The starting design is a helical minibinder of 93 residues, modelled against a DksA/TraR C4-type zinc finger domain-containing protein from Pseudomonadota.

Target: MDEIDTSKFRERLETELEELTTLSEDASENRAPVELDQQSVGRLSRMDAMQVQQMAQAVERRRRDRIQKIRRALARIDDGDYGYCHDCDEPIAPGRLEIDPAAHLCVNCA

Starting binder: SSPWERPYLAVAEQIFAETGPVGEEKEHYRALIRRVLRIAREQGRSLEDVAREIEAEYIREGLLFPKEAREFFNFLIPMLGIIERAVERAERQ

Co-folded model of the target and the binder:
């Protein structure tokens, strides 16, 4: 079985970690500039704007969990265990790692 | 990208700016939005039905666990509804 090229996954994970930790700092201090054209196509109804607010809260909760999951994945790269299920040691499907490079379990052990 | 997709993608970017997915997760949502739009247009199907079909594909192929797929698509499907309503509203004006 071929070795997994962890260098690309490490780079993706480190980039995402930097973005998530930087975003947390920016969200406390900066608002995004007014979208390029608030009068453009896509004005939201009041109900839809409320739904977007709820979606933002869900993303915030996932962000904290995601940061931790990324740090664990980077540690597994350092330890030489990356790409194998933590519970059963079987290889994690390549398509799964492409979607989520922080995955640590195969679908059978999840 | 195709001109007919651009209004949909513009609303998607507004939602991303408001909700906060970034990097690869944002790119993944963007790619799925394009895929859902194209399939729905080609087949005359609703955006939600197409998205749920792709969710089932992800689970079947072992790309996401059922719980992970549900969480990911629970963000995507409401977003598709918001996008569609916003584009339709603009086109009526």
């Amino acid at each position: 079985m071929d070795e997994i090229d962890t260098s690309k996954f490490r780079e993706r994970l480190e980039t995402e970690l930097e973005e998530l930790t930087t975003l947390s700092e920016d969200a406390s201090e900066n608002r995004a500039p007014v979208e390029l054209d608030q009068q453009s196509v896509g004005r939201l109804s009041r109900m839809d704007a409320m739904q977007v607010q709820q979606m933002a809260q869900a993303v915030e909760r996932r962000r904290r969990d995601r940061i931790q999951k990324i740090r664990r994945a980077l540690a597994r790269i350092d330890d030489g265990d990356y790409g194998y299920c933590h519970d059963c040691d079987e290889p994690i499907a390549p398509g799964r790692l492409e979607i989520d490079p922080a995955a640590h379990l195969c679908v059978n052990c999840a | 990208s195709s001109p007919w997709e651009r209004p949909y993608l513009a609303v998607a970017e507004q939602i991303f700016a408001e909700t906060g997915p970034v990097g690869e997760e944002k790119e993944h949502y963007r790619a799925l939005i394009r895929r859902v739009l194209r399939i729905a247009r080609e087949q005359g199907r609703s955006l939600e039905d197409v998205a749920r079909e792709i969710e089932a594909e992800y689970i079947r192929e072992g790309l996401l666990f059922p719980k992970e797929a549900r969480e990911f698509f629970n963000f995507l499907i409401p977003m598709l509804g918001i996008i569609e309503r916003a584009v339709e509203r603009a086109e009526r004006q």

The binder's first and fourth helices lie against a target helix bearing Val52, Met55 and Val59, while its Leu63 and Phe65 reach from a loop toward the target's C-terminal region. Salt bridges join binder Glu24, Glu25, Glu68 and Arg85 to target Arg12, Arg62, Arg96 and Asp48, respectively. All structures and binding effects here are computational predictions, with no experimental measurements behind them. Each step makes substitutions in the template, the best binder so far.

Phe75Glu, in the fourth helix, is predicted to weaken binding greatly. The phenylalanine covers target Met55 and Val59, whereas the glutamate leaves them for a salt bridge with target Arg62. The ion pair apparently cannot repay the lost nonpolar contact, and binder Glu24 also ends up near a like charge, target Glu16.

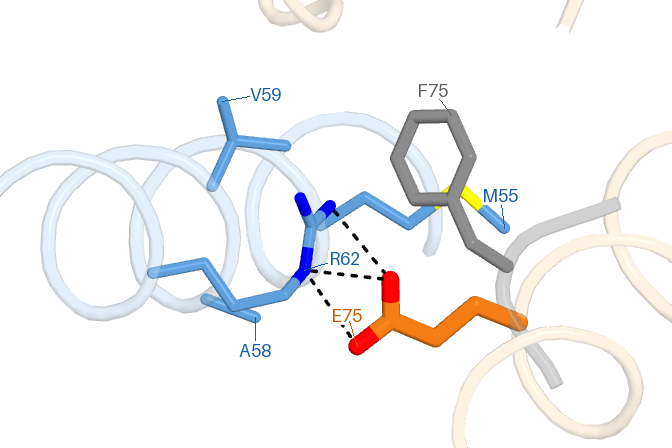
Phe75Glu beside target Met55, Ala58, Val59 and Arg62, with the old side chain in gray, the new one in orange and target residues in blue. Each close-up shows one of several predicted models, with close polar atoms joined by dashes; a bond that most other predictions lack is treated as absent in the text.

Ala90Ser is predicted to be tolerated, with no gain that would change the template. Neither side chain, near the end of the fourth helix, keeps hold of the target, so the added hydroxyl has no evident partner.

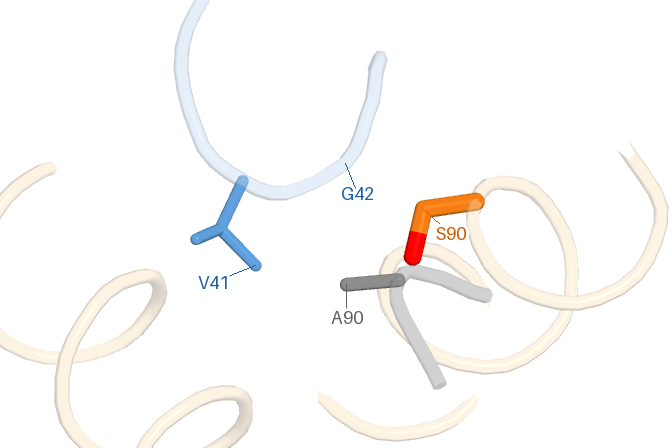
Ala90Ser with target Val41 and Gly42.

With Pro78Phe the binder is far less likely to bind, by the model. The proline, in the fourth helix, only grazes target Gln51. The phenylalanine variant cannot be placed reliably on the target, so there are no contacts from which to read a cause.

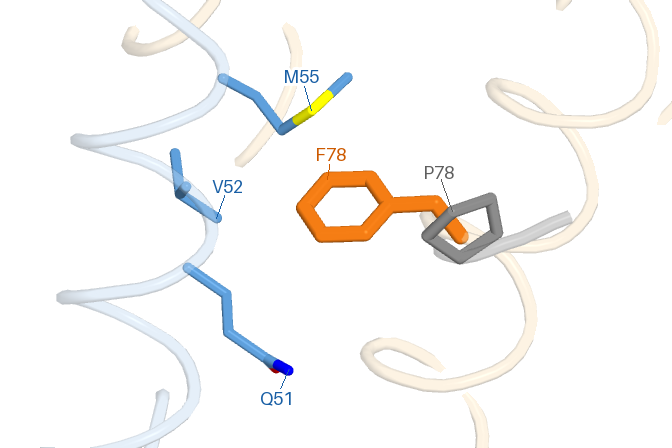
Pro78Phe with target Gln51, Val52 and Met55.

Arg89Lys leaves predicted binding about the same. Lysine gives up the arginine's contact with target Ser45 but still donates a hydrogen bond to the backbone of target Arg43, which suggests that either long, basic side chain can serve.

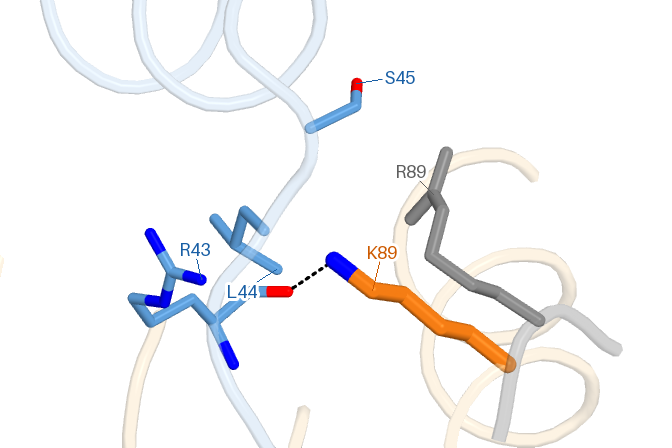
Arg89Lys with target Arg43, Leu44 and Ser45.

Arg85His/Arg89Lys is predicted to destabilize the complex. The salt bridge from position 85 to target Asp48 becomes a hydrogen bond, the lysine again holds only the target Arg43 backbone, and binder Glu24 approaches target Glu16. Since the lysine alone is tolerated, the cost may come from the histidine or from altering both neighbours together.

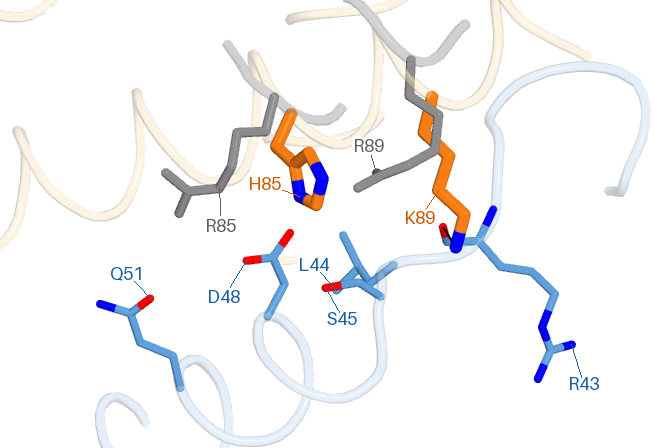
Arg85His/Arg89Lys with target Arg43, Leu44, Ser45, Asp48 and Gln51.

Predicted binding is weaker with Glu68Leu. The glutamate, in the fourth helix, pairs with target Arg96, though it also lies near target Asp100; leucine finds no lasting partner. Binder Pro21, Leu63 and Phe65 lose touch with target Val59, Ile99 and Arg96, respectively, so the salt bridge may help to seat the binder more broadly.

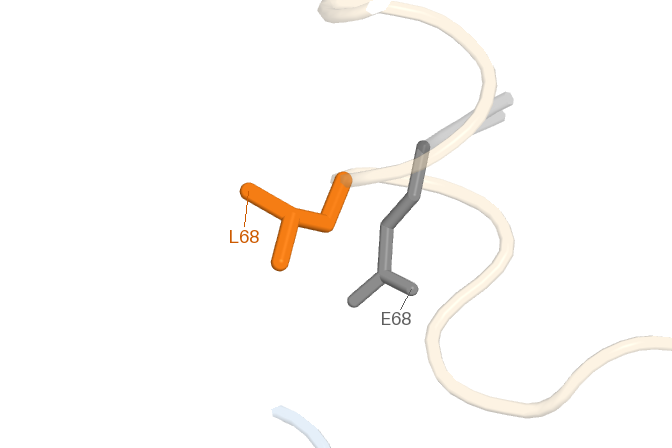
Glu68Leu, with the old binder laid onto the new pose and no target residue near enough to draw.

Thr19Val/Pro21Phe is predicted to strengthen binding, and the pair enters the template. At the end of the first helix, valine replaces the threonine hydroxyl with a methyl group, keeps target Met55 and Ala56, and exchanges Val52 for Val59. The new phenylalanine in the following loop rests on Val59, as the proline did. Binder Val22 and the Gly23 backbone now engage target Glu19, and binder Phe75 reaches target Ala58. Binder Phe65 leaves target Arg96, while binder Glu68 escapes the like charge of target Asp100. Better nonpolar cover of the target helix is a plausible cause, but neither substitution can be credited alone.

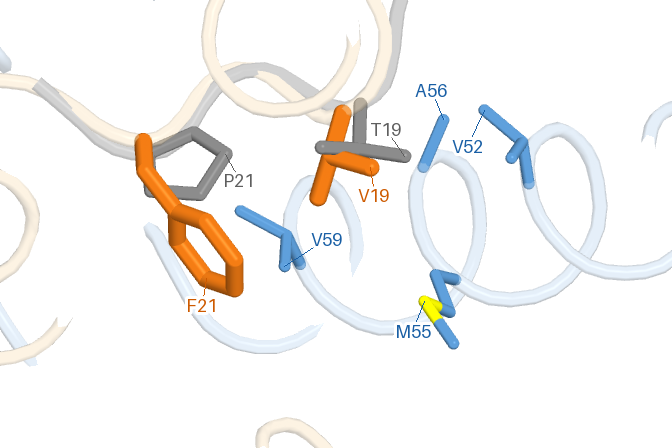
Thr19Val/Pro21Phe with target Val52, Met55, Ala56 and Val59.

Gly62Leu is predicted to be damaging. The loop glycine skims target Ala93, Arg96 and Val107, and leucine makes no persistent contact in its place. Farther off, the new contacts with target Glu19 disappear, as does the packing of binder Glu24 against target Arg12. The loop may need glycine's small size or backbone freedom.

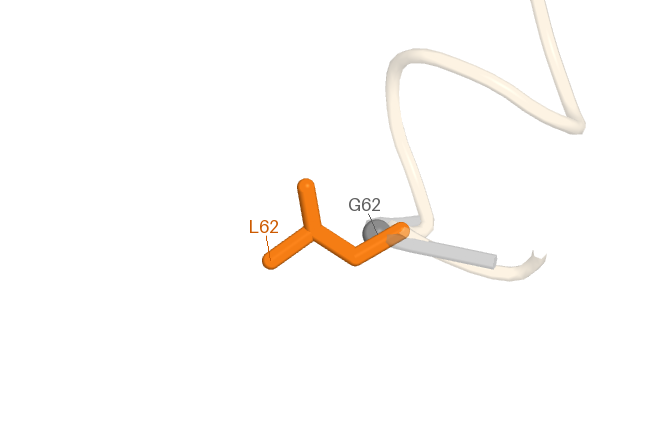
Gly62Leu, with the old binder superposed on the new pose and no target residue close enough to show.

Glu18Asp makes little difference to predicted binding and is not retained. The glutamate, in the first helix, leans on target Leu36 and Val52, while the shorter aspartate just brushes Val52 and Ala56. That packing seems to contribute little.

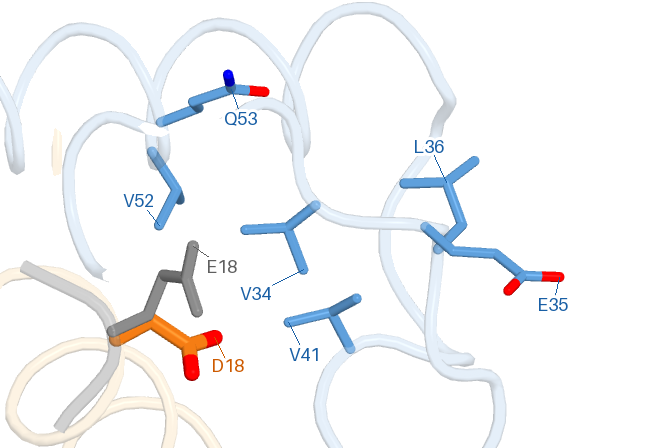
Glu18Asp with target Val34, Glu35, Leu36, Val41, Val52 and Gln53.

The Gln14Tyr/His28Arg variant is less likely to bind, by the model. In the first helix, tyrosine extends the glutamine's contact with target Val41 to Leu36 and Leu44. In the second, arginine loses the histidine's contact with target Ile99. Binder Ile15, Val19 and Val22 also part from target Val52, Ala56 and Glu19, respectively. These losses may outweigh the local gain, although the two substitutions cannot be judged separately.

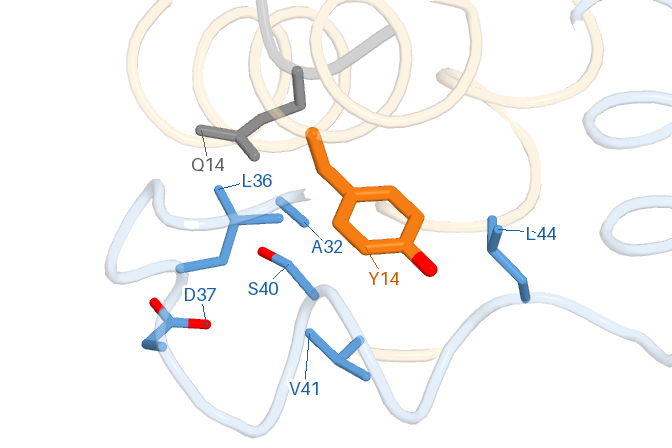
Gln14Tyr with target Ala32, Leu36, Asp37, Ser40, Val41 and Leu44.

Arg85His on its own is predicted to be neutral, and the template keeps its arginine. A hydrogen bond again replaces the salt bridge to target Asp48, so a full charge seems dispensable while Arg89 is present. The earlier cost with Arg89Lys could reflect the combination or the different template.

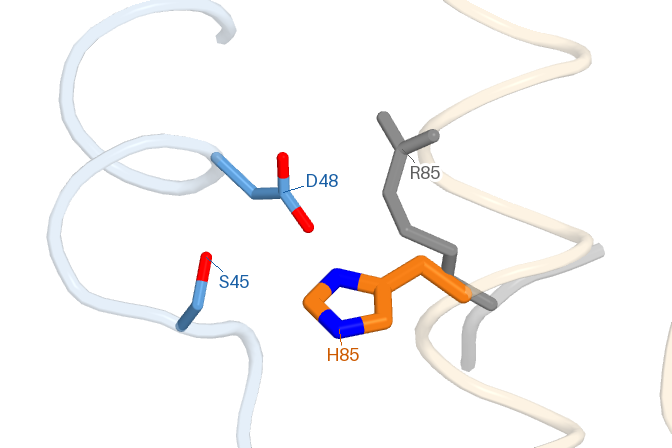
Arg85His with target Ser45 and Asp48.

Pro78Phe, now made alongside Val19 and Phe21, is predicted to stabilize the complex and is carried forward. In this setting both proline and phenylalanine touch target Met55. Meanwhile binder Gly23 loses its hydrogen bond to target Glu19, and binder Phe75 and Ile82 release target Ala58 and Gln51, so the contacts do not explain the gain. The ring might cover the methionine better, or removing proline might regularize the helix, but any such benefit appears to depend on context: the same substitution was predicted to be very damaging in the starting design.

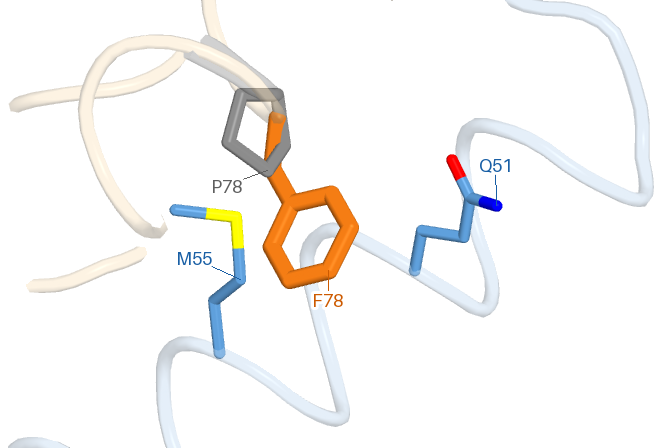
Pro78Phe with target Gln51 and Met55.

Gln14Ile is predicted to weaken binding. The glutamine in this template lies against target Leu36, whereas the shorter, branched isoleucine only glances off Ser40. Binder Phe65, Phe75 and Arg85 gain contacts with target Cys106, Ala58 and Gln51, respectively, without making up the difference. Taken with the tyrosine variant, this suggests that extra hydrophobicity is not enough beside this target loop.

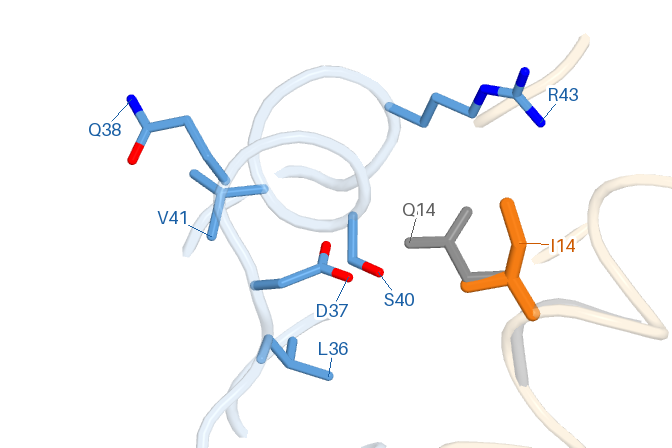
Gln14Ile with target Leu36, Asp37, Gln38, Ser40, Val41 and Arg43.

Predicted binding is much weaker with Glu68Gln. Glutamine has nearly the shape of glutamate but no charge, and the salt bridge to target Arg96 vanishes with nothing in its place. Binder Val22 also slips off target Glu19. So conservative a substitution points to the negative charge as what matters.

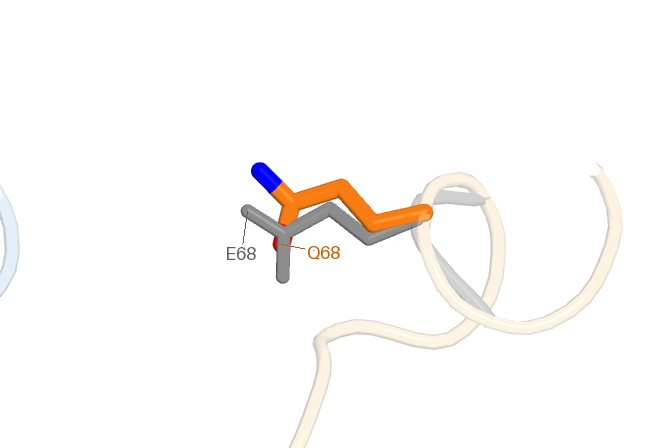
Glu68Gln, with the old binder overlaid on the new pose and no target residue within drawing range.

Val19Ile is predicted to be tolerated, without displacing valine from the template. Isoleucine keeps target Met55 and Ala56 but loses Val59. The site seems to accept either branched, nonpolar side chain, with no reward for the extra carbon.

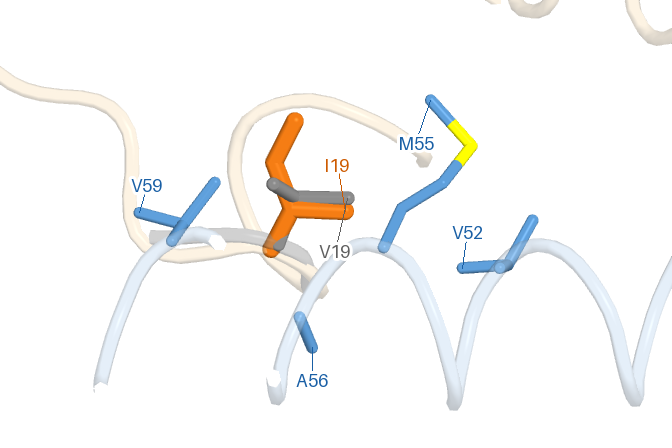
Val19Ile with target Val52, Met55, Ala56 and Val59.

Phe65Ser is predicted to be advantageous, and serine joins the template. Although much smaller, it touches the same target residues, Val107 and Ala110, from the binder's loop. Elsewhere, binder Ile82 gains target Leu44 and binder Val22 loses target Glu19. The ring is evidently unnecessary, and a small polar residue may let the binder settle better, though the contacts give no firm explanation.

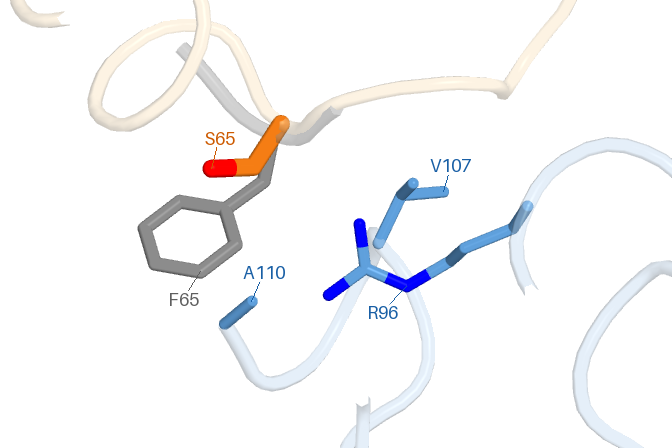
Phe65Ser with target Arg96, Val107 and Ala110.

Phe75Met/Gln93Trp leaves predicted binding essentially unchanged, and neither substitution is kept. Of the phenylalanine's target partners, Met55, Val59 and Arg62, methionine retains only Met55. At the binder's C-terminus, glutamine has a marginal contact with target Arg43 and tryptophan has none that lasts. Set beside the glutamate result, this suggests that position 75 needs nonpolar character more than a ring, with the caveat that two residues change here.

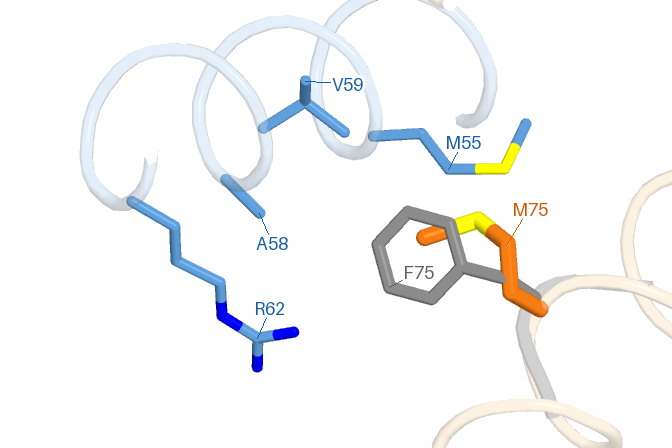
Phe75Met with target Met55, Ala58, Val59 and Arg62.

Glu68Trp is predicted to destabilize the complex. The indole establishes no interaction to replace the salt bridge with target Arg96, and binder Ser65 and Phe75 let go of target Ala110 and Arg62. Bulk appears to be no substitute for the charge, which leucine and glutamine also lack.

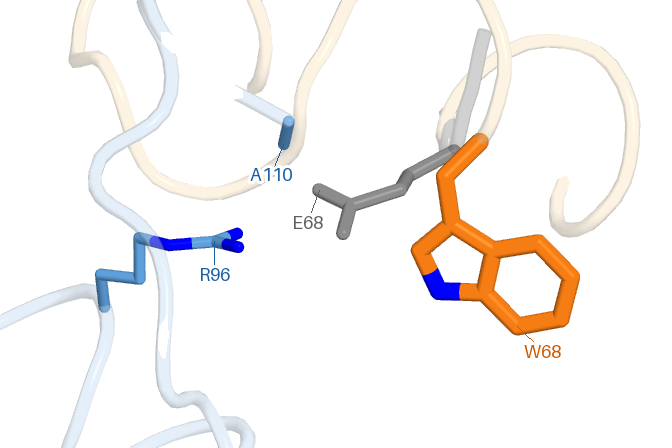
Glu68Trp with target Arg96 and Ala110.

Ala86Gln has no clear effect on predicted binding, so the template stands. The alanine, in the fourth helix, scarcely reaches target Arg43 and Leu44, whereas glutamine hydrogen-bonds to the target backbone at Val41 and Arg43 and rests against Leu44. Binder Val11 and Ile15 gain target Val41 and Val52, while binder Gln14 leaves target Ser40. The new hydrogen bonds may do little more than replace those to water.

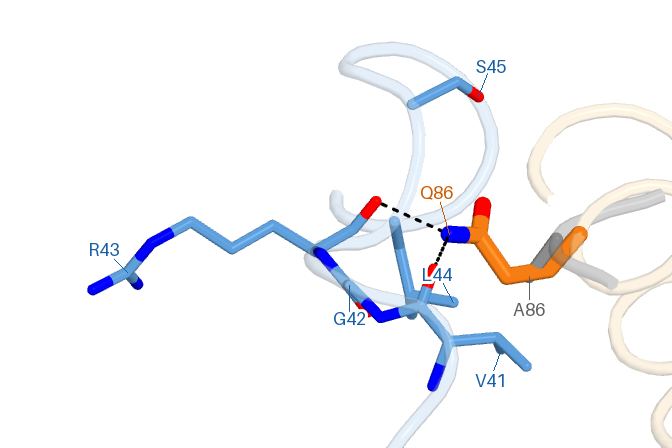
Ala86Gln with target Val41, Gly42, Arg43, Leu44 and Ser45.

The best design overall carries Thr19Val/Pro21Phe/Phe65Ser/Pro78Phe. Its predicted binding is much stronger than that of the starting design, and its interface is modelled with confidence.

Final binder: SSPWERPYLAVAEQIFAEVGFVGEEKEHYRALIRRVLRIAREQGRSLEDVAREIEAEYIREGLLSPKEAREFFNFLIFMLGIIERAVERAERQ

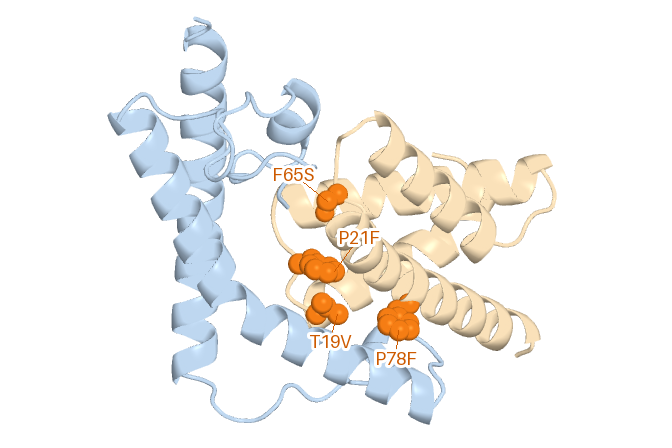
The whole final complex, with the target in pale blue, the binder in pale orange and the side chains that differ from the start as orange spheres.

For this target, the predictions favor nonpolar cover of its Met55 and Val59, supplied by binder Val19, Phe21, Phe75 and Met79. Isoleucine also serves at position 19, and probably methionine at 75, whereas glutamate at 75 is to be avoided. Phenylalanine is favored at 78, but only in designs already carrying Val19 and Phe21. Further nonpolar contact comes from binder Ile82 against target Leu44 and Val52, and from binder Leu63 against target Gly95 and Ile99, though neither position was varied.

The clearest polar preference is for glutamate at binder position 68, facing target Arg96; every uncharged replacement tried is predicted to weaken binding. In the final model, binder Glu24 and Glu71 also pair with target Arg12 and Arg62. Binder positions 85 and 89 suit hydrogen-bond donors for target Asp48 and the Arg43 backbone, and keeping both arginines is the safer choice. The predictions also favor small residues on either side of binder Leu63, glycine at 62 and serine at 65, and glutamine over isoleucine at 14. Added bulk at those positions, or the sacrifice of the Arg96 salt bridge for a hydrophobic side chain, is best avoided.